# Fitting a minibinder to a strand edge and its neighbouring helices

How do you satisfy an exposed polypeptide backbone and cover a greasy surface with the same small protein? That is the problem posed by our target, an (R)-specific enoyl-CoA hydratase from Alphaproteobacteria, where a strand edge lies beside a partly hydrophobic helical patch.

Here is the target: MYSFKDLKVGNSFIEKRKISEKIIKSFAYASRDRNPIHLDEKFAKKTIFKGRIAHGILVASFISSLIGNKFPGPGTIYVSQNLIFKKPVRINDIVTVKVSVKKKIKRKGWCELLTTCLVKNKIVLEGIAVVVPPKKNYINISR

And here is the starting minibinder, 63 residues long: VRWTLTVEAEGRDDDDRPYRRRIEEVVDLPAGNNMAELLARMDALIPQFPNPRSIRARIRRDD

Predicted starting complex, target first:
């Protein structure tokens, strides 16, 4: 994990995630979003997308996962997330997830993080997360 | 903990008429790791927009 003091403007973390058939089906089940545009290729081919697309929010969950698990990591508290969905993401696409420190707000101990997802070097999803990075595991010491 | 979820989209409805529409939902969730639940609730809002050309979403902690 990375504390507020550890984070510097320009620091970044990148990971890649595949949009597998399995993850789409799992997300549809968990979210109860079974829209056939995500699940039924015959239906999806008749739409303007000409094939199945991933739930936009499934792709957004990769940002949340990176922030919560790795950068800044466990103990990070979300304040806000905005998202602009720019391009559809398709089954078997490899999503590059990038989170970088855009700004630090010392008075509050907050970080603004630029959050971007790319497929084949084109931005498919972007936005700003505002988070409180962990300072130390002081609250967890009592365990 | 209270959260505000906002989705704004523009596109064309099923009669090929242009629209710009915004939906806002306030949810109150227990303290803790809520981002997965917040994302799932956001996903329920997005399908309410027919044939969207652009979608912008926001999740914000109110307190």
């Amino acid at each position: 994990m990375y504390s507020f003091k550890d984070l510097k403007v320009g620091n970044s973390f990148i990971e890649k995630r595949k949009i597998s058939e399995k993850i789409i089906k799992s997300f549809a089940y968990a979210s109860r979003d079974r829209n056939p545009i995500h699940l039924d290729e015959k239906f999806a081919k008749k739409t303007i997308f000409k094939g199945r697309i991933a739930h936009g929010i499934l792709v957004a969950s990769f940002i949340s996962s990176l922030i919560g698990n790795k950068f800044p990591g466990p103990g990070t508290i979300y304040v806000s997330q905005n998202l602009i969905f720019k391009k559809p993401v398709r089954i078997n696409d490899i999503v590059t997830v990038k989170v970088s420190v855009k700004k630090k707000i010392k008075r509050k101990g907050w970080c603004e993080l630029l959050t971007t997802c790319l497929v084949k070097n084109k931005i498919v999803l972007e936005g700003i997360a505002v988070v409180v990075p962990p300072k130390k595991n002081y609250i967890n010491i009592s365990r | 903990v209270r959260w505000t979820l906002t989705v704004e989209a523009e596109g064309r409805d099923d009669d090929d008429r242009p629209y710009r529409r915004r939906i806002e939902e306030v949810v109150d969730l227990p303290a803790g790791n809520n981002m997965a639940e917040l994302l799932a609730r956001m996903d329920a809002l997005i399908p309410q927009f027919p044939n969207p050309r652009s979608i912008r979403a926001r999740i914000r902690r109110d307190d």

The binder's third strand pairs with the target through backbone hydrogen bonds, while its first helix lies over the surface around target Ile57. We compare each mutant with the reference, meaning the best design so far. All structures and binding effects here are computed estimates, which experiments would have to confirm.

## 1. p.Asp43Lys

Predicted binding after p.Asp43Lys is far worse than that of the reference. In the binder's helix, Asp43 rests against target Phe27, Ile57 and Asp33, a like charge. Lysine might seem the natural remedy, yet the mutant has no reliable bound arrangement. Apparently an opposite charge is not enough.

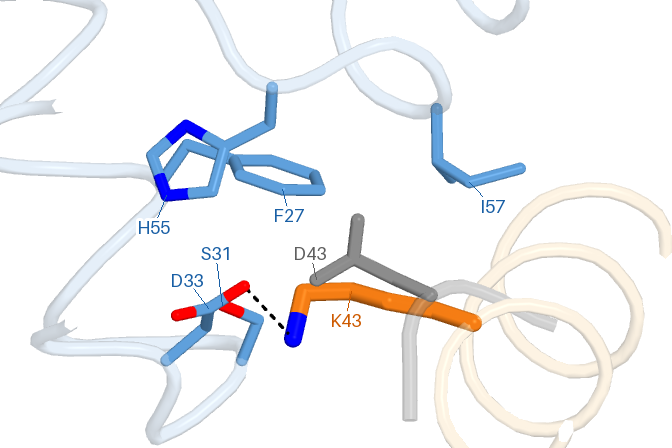
The p.Asp43Lys site, with the old side chain gray, the new one orange, and target residues including Phe27, Asp33 and Ile57 blue. Here and below, any dashes link polar atoms that lie close in one sampled model; the description keeps to bonds found in a majority of the models.

## 2. p.Met35Pro and p.Asp43Phe

Following p.Met35Pro and p.Asp43Phe, the complex shows severely impaired predicted binding. Binder Met35 originally touches target Tyr78, and binder Asp43 sits by target Asp33, but the mutant cannot be placed with confidence. Proline may disturb the helix, or phenylalanine may crowd the site; this pair cannot tell us which.

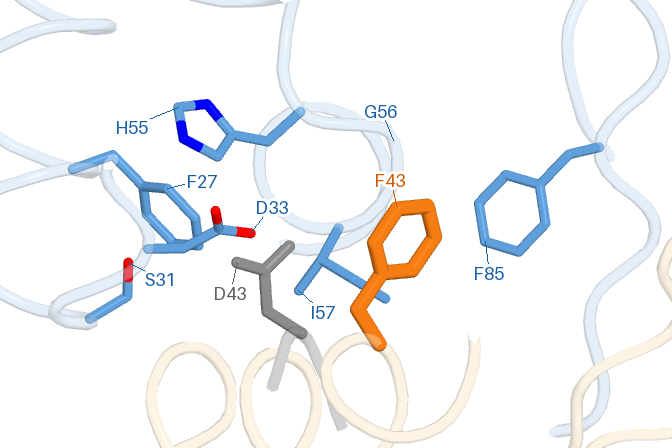
The p.Asp43Phe substitution beside target Phe27, Asp33, His55 and Ile57.

## 3. p.Asp43Ile and p.Ile59Val

I'd call p.Asp43Ile with p.Ile59Val a heavy loser for predicted binding. One puts a branched hydrocarbon beside target Asp33; the other shortens a strand residue whose backbone bonds to target Gln81. No convincing complex emerges, and we cannot divide the blame here.

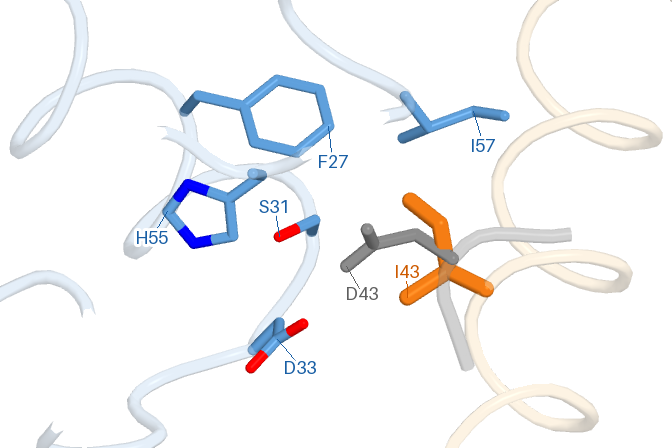
The p.Asp43Ile substitution beside target Phe27, Asp33 and Ile57.

## 4. p.Arg60Met

Computed binding after p.Arg60Met is on par with that of the reference. Both side chains lean from the binder's third strand onto target Ser80, suggesting that this contact needs no positive charge. We keep arginine.

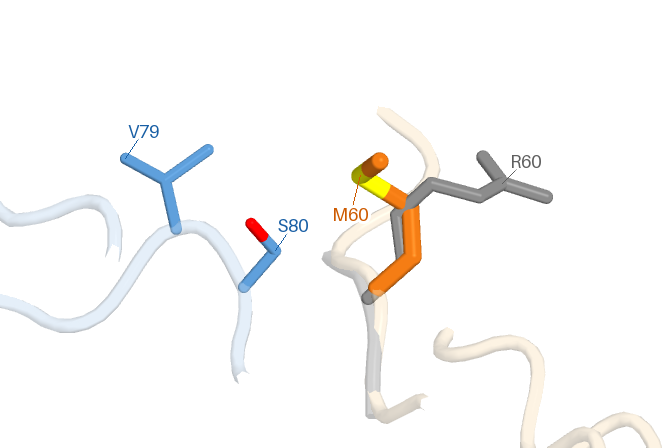
The p.Arg60Met substitution with target Val79 and Ser80.

## 5. p.Met35Trp

Following p.Met35Trp, the modelled complex shows improved binding. Methionine in the binder's helix meets target Tyr78; tryptophan keeps that contact and also reaches target Gln81. Its broad indole ring probably covers more surface, outweighing the loss of packing between binder Trp3 and target Tyr78. This mutant becomes the reference.

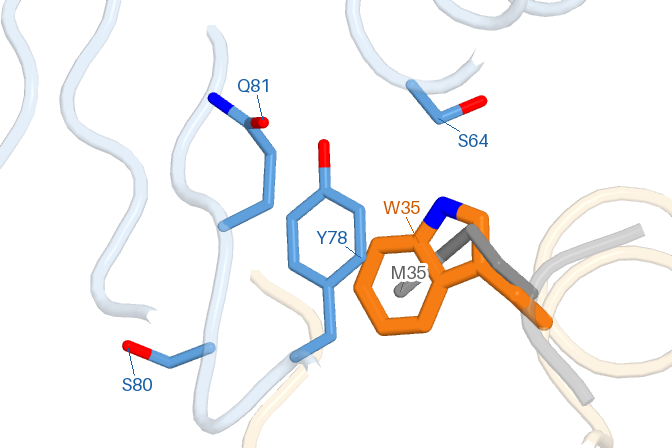
The p.Met35Trp substitution with target Ser64, Tyr78, Ser80 and Gln81.

## 6. p.Ile46Arg

On the predictions, p.Ile46Arg is a big loser for binding. Binder Ile46 extends from the helix to target Ile57 and Phe85, both hydrophobic. With arginine there is no dependable docking, plausibly because those neighbours cannot compensate a charge taken out of water.

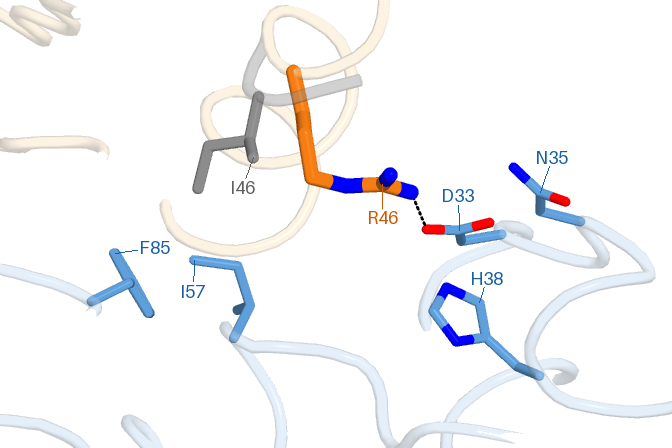
The p.Ile46Arg substitution near target Asp33, Ile57 and Phe85.

## 7. p.Ile55Glu

Binding after p.Ile55Glu is expected to be far worse than that of the reference. On the binder's third strand, Ile55 both packs against target Phe85 and hydrogen-bonds to its backbone. Glutamate leaves the binder's position uncertain. It could offer the same backbone bond, so I suspect the carboxylate suits the aromatic neighbour poorly.

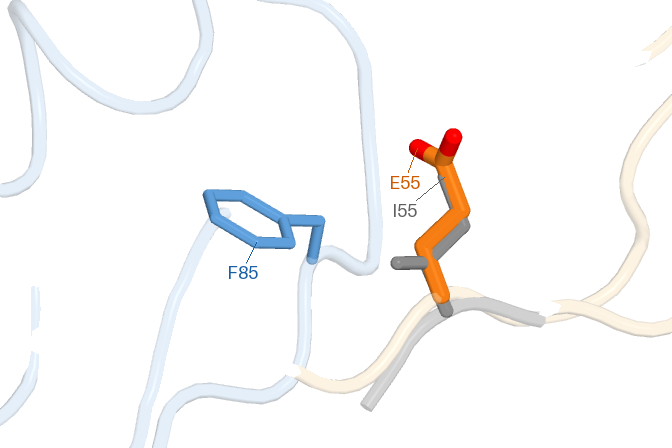
The p.Ile55Glu substitution beside target Phe85.

## 8. p.Ala57Lys

Following p.Ala57Lys, the complex shows greatly impaired computed binding. Binder Ala57 sits midway along the paired strand, bonded backbone to backbone with target Leu83. The mutant finds no well-defined seat, perhaps because a space that accepts a methyl group cannot take a long, charged chain.

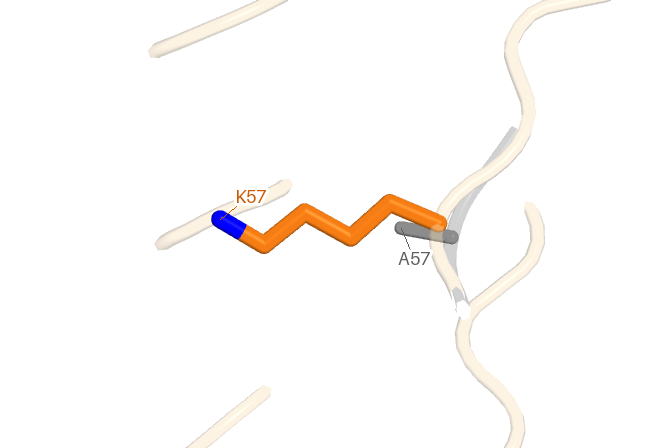
The p.Ala57Lys substitution, with the old binder overlaid on the new pose and no target residue near enough to draw.

## 9. p.Trp35Val

I'd call p.Trp35Val a loser for predicted binding. Valine still touches target Tyr78 but gives up tryptophan's contact with target Gln81. Binder Ile59 now packs against that glutamine, without making up the difference. Reach seems to matter at this helix position, and tryptophan stays.

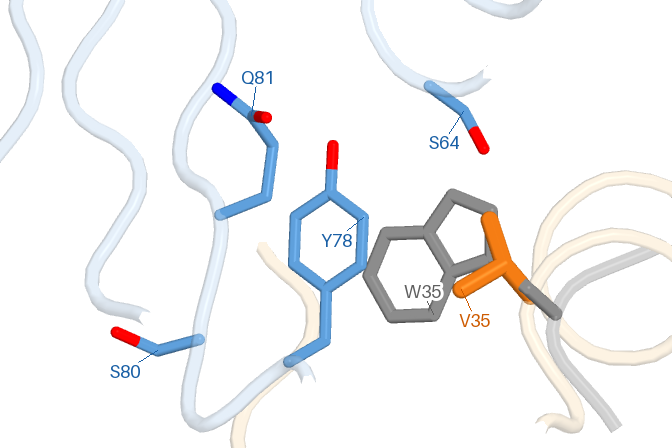
The p.Trp35Val substitution with target Tyr78 and Gln81.

## 10. p.Trp3Asp

Modelled binding after p.Trp3Asp is far worse than that of the reference. Trp3, on the binder's first strand, only grazes target Tyr78 and Val79, yet aspartate yields no trustworthy complex. Such faint contacts hardly explain this; the ring may instead support the binder's own fold.

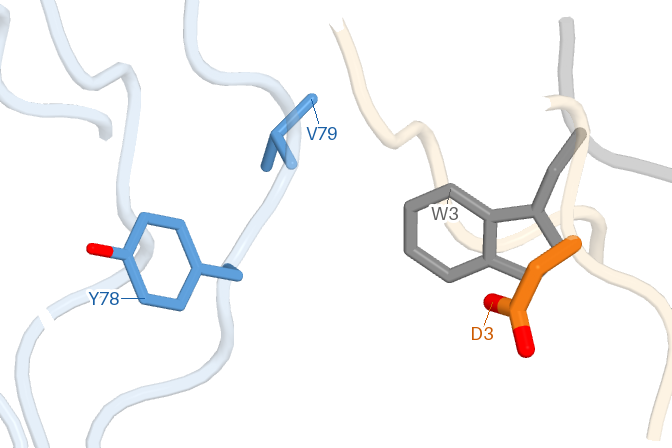
The p.Trp3Asp substitution near target Tyr78 and Val79.

## 11. p.Ile59Val

Following p.Ile59Val alone, the complex shows sharply impaired predicted binding. The backbone bond to target Gln81 survives, while binder Asp43 loses contact with target Phe27. That is little to account for so large an effect. Removing a single carbon may alter how the binder's strand and helix sit together.

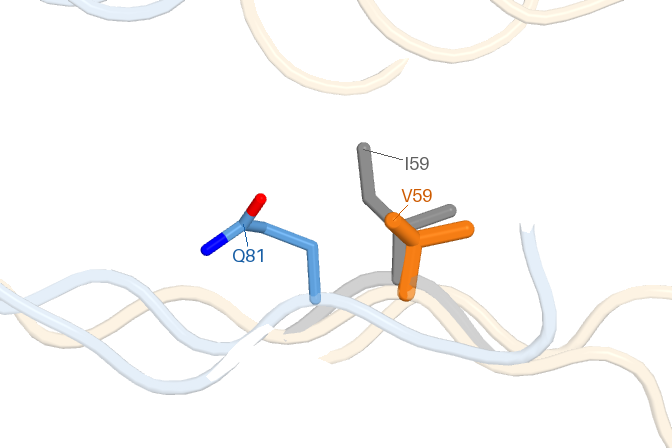
The p.Ile59Val substitution beside target Gln81.

## 12. p.Arg56Glu and p.Arg58Asn

I'd call p.Arg56Glu with p.Arg58Asn a winner for predicted binding. On the binder's paired strand, Glu56 retains arginine's packing against target Ile84 and adds a hydrogen bond to target Asn82. Binder Arg58 had rested on that asparagine, whereas Asn58 merely brushes it and target Gln81. The new bond may help, since a carboxylate is a good partner for an amide, but neither substitution is tested alone. Both enter the reference.

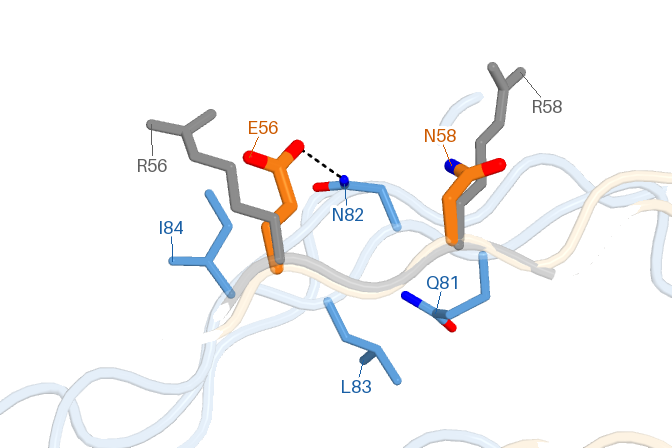
The p.Arg56Glu and p.Arg58Asn substitutions along target Gln81, Asn82, Leu83 and Ile84.

## 13. p.Asp43Tyr

Computed binding after p.Asp43Tyr falls far below that of the reference. Tyrosine replaces the like-charge pairing with a hydrogen bond to target Asp33, and lies against target Gly56 and Ile57. But binder Leu39 leaves target Ser61, and binder Met42 and Ile46 both leave target Ile57. The large ring seems to displace the helix.

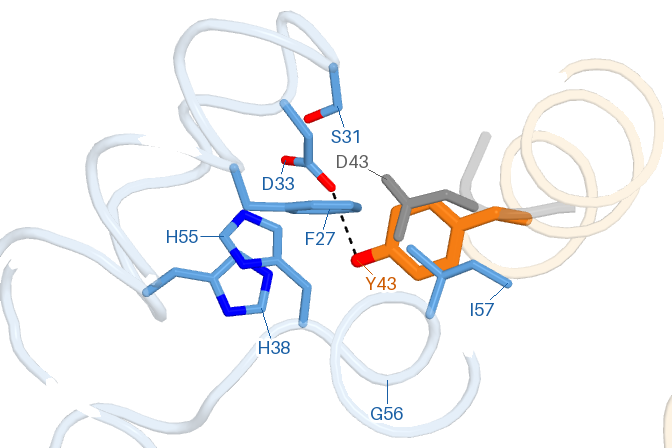
The p.Asp43Tyr substitution among target Phe27, Asp33, Gly56 and Ile57.

## 14. p.Pro52Trp

Following p.Pro52Trp, the modelled complex shows impaired binding. Pro52, in a binder loop, makes no lasting contact with the target, while tryptophan reaches target Phe49, Phe85, Lys87 and Pro88. Those gains do not explain a loss. Perhaps proline's rigidity is worth more in shaping the loop.

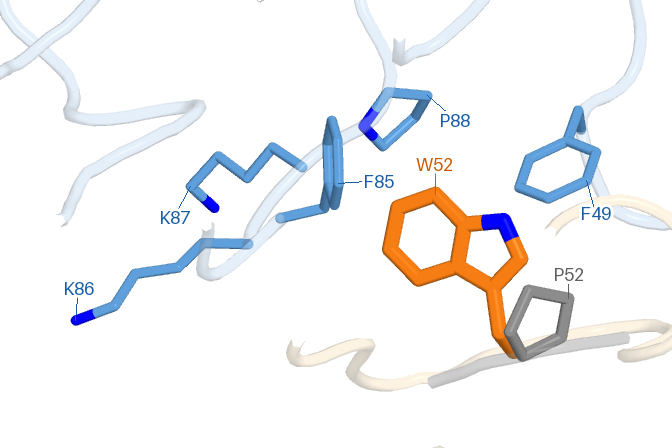
The p.Pro52Trp substitution with target Phe49, Phe85, Lys87 and Pro88.

## 15. p.Pro47Thr

I'd count p.Pro47Thr a winner for computed binding. Old and new residues alike only skim target Asp33, so the contacts offer no explanation. Threonine restores a backbone amide hydrogen, which might ease the geometry of the binder's helix. We carry it forward.

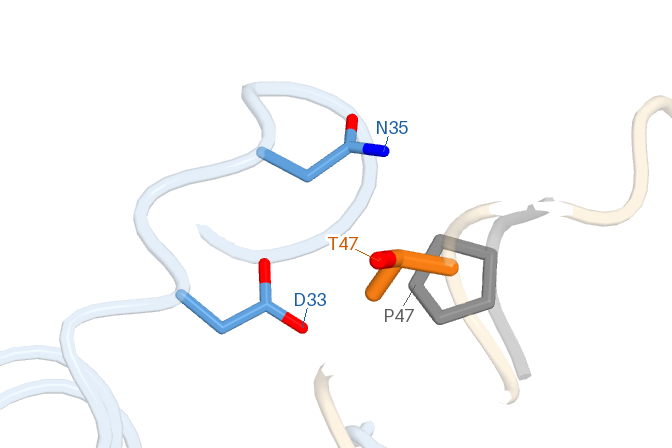
The p.Pro47Thr substitution near target Asp33 and Asn35.

## 16. p.Ala57His and p.Ile59Gln

Predicted binding after p.Ala57His and p.Ile59Gln is far worse than that of the reference. The original residues make backbone bonds to target Leu83 and Gln81, respectively; the mutant has no credible binding mode. Either added bulk or added polarity could upset the strand, and we cannot separate the two substitutions.

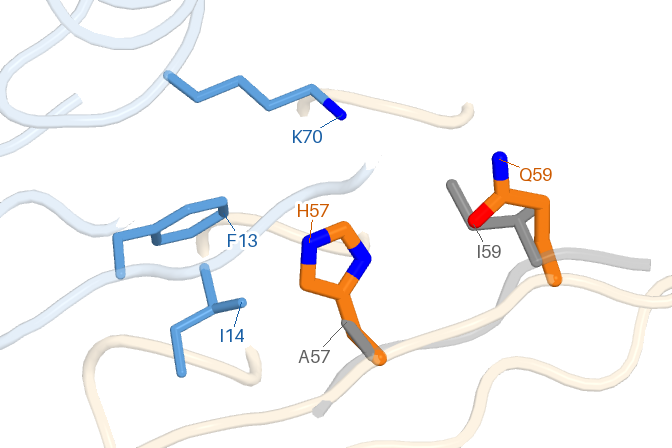
The p.Ala57His and p.Ile59Gln substitutions, with the old binder overlaid on the new pose, near target Phe13, Ile14 and Lys70.

## 17. p.Asp43Phe

Following p.Asp43Phe alone, the complex shows badly impaired predicted binding. In the current reference, binder Asp43 touches target Asp33 and Ile57. Phenylalanine adds target Ser31 and His55, but binder Met42 and Ile46 lose their hold on target Ile57. As with tyrosine, local gains appear to cost packing along the helix.

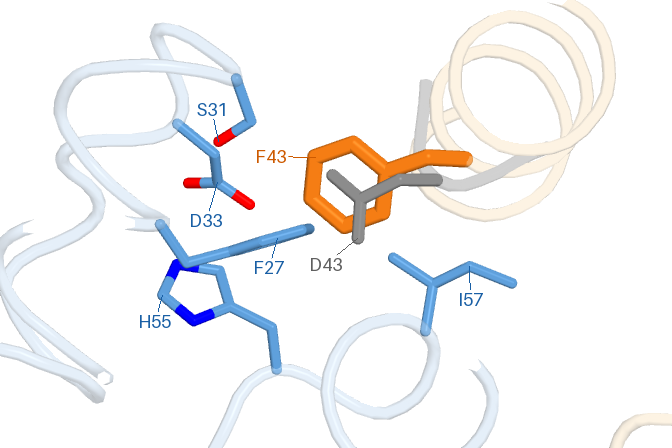
The p.Asp43Phe substitution among target Ser31, Asp33, His55 and Ile57.

## 18. p.Asp43His

I'd call p.Asp43His neutral for predicted binding. Histidine keeps aspartate's packing partners, adds target Phe27 and His55, and hydrogen-bonds to target Asp33. The helix's other contacts survive, suggesting that this smaller, polar ring fits. The extra contacts bring no clear gain, so aspartate stays.

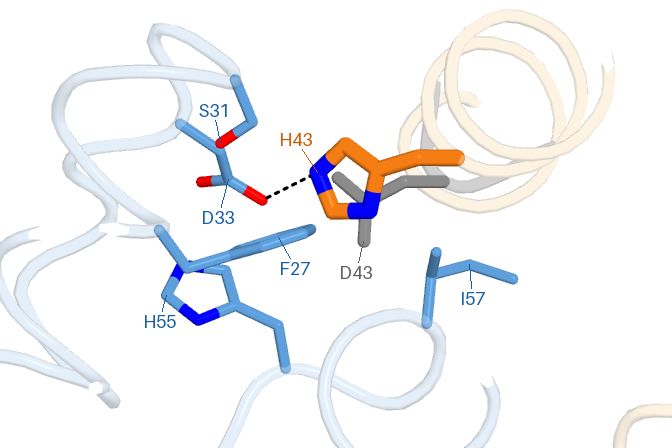
The p.Asp43His substitution among target Phe27, Asp33, His55 and Ile57.

## 19. p.Met42Leu

Modelled binding after p.Met42Leu matches that of the reference. Both side chains pack from the binder's helix onto target Ile57, presumably because they are similar in size and hydrophobicity. We retain methionine.

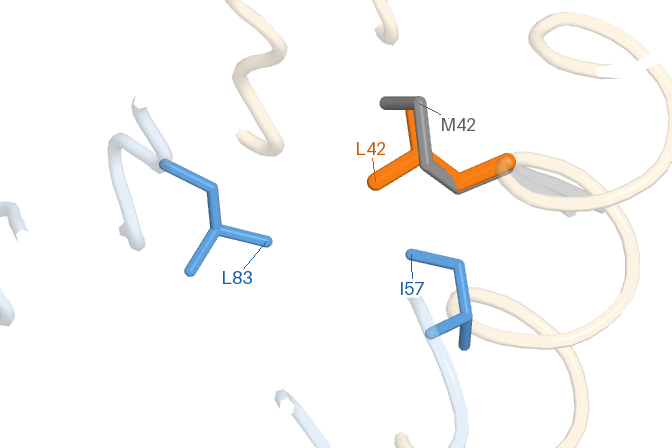
The p.Met42Leu substitution with target Ile57 and Leu83.

## What this target wants

The best design overall is mutant 15, carrying p.Met35Trp, p.Pro47Thr, p.Arg56Glu and p.Arg58Asn. It is predicted to bind far better than the starting design, with a confidently modelled interface.

Its sequence is: VRWTLTVEAEGRDDDDRPYRRRIEEVVDLPAGNNWAELLARMDALITQFPNPRSIEANIRRDD

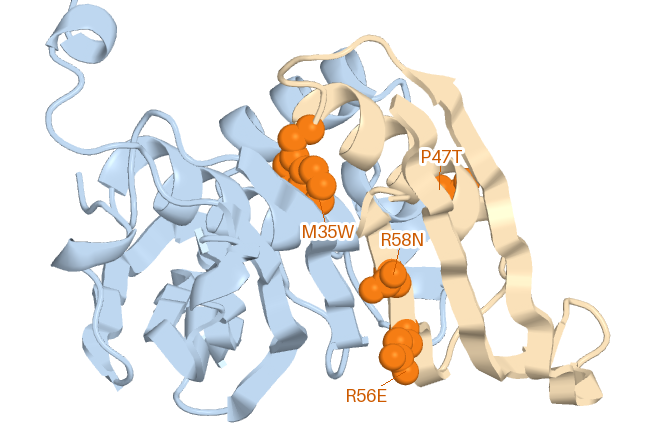
The whole final complex, with the target pale blue, the binder pale orange, and side chains that differ from the start as orange spheres.

The predictions favor a binder strand whose Ile55, Ala57, Ile59 and Arg61 make backbone bonds to target Phe85, Leu83, Gln81 and Val79, respectively. Side chains matter even here: hydrophobic at binder position 55, small at 57, and isoleucine over valine at 59. Binder Glu56 and Asn58 are favored as a pair, while position 60 accepts arginine or methionine.

Along the binder's helix, they favor a broad aromatic at 35, spanning target Tyr78 and Gln81, and hydrophobic residues at 39, 42 and 46 around target Ile57. Binder position 43 does best with a compact polar residue, aspartate or histidine, and 47 prefers threonine to proline.

They argue against putting charges at binder positions 46, 55 and 57, against lysine or a large aromatic ring at 43, and against swapping Trp3 for aspartate or Pro52 for tryptophan. Above all, they favor preserving the strand pairing and the packing around target Ile57 over collecting new contacts at their expense.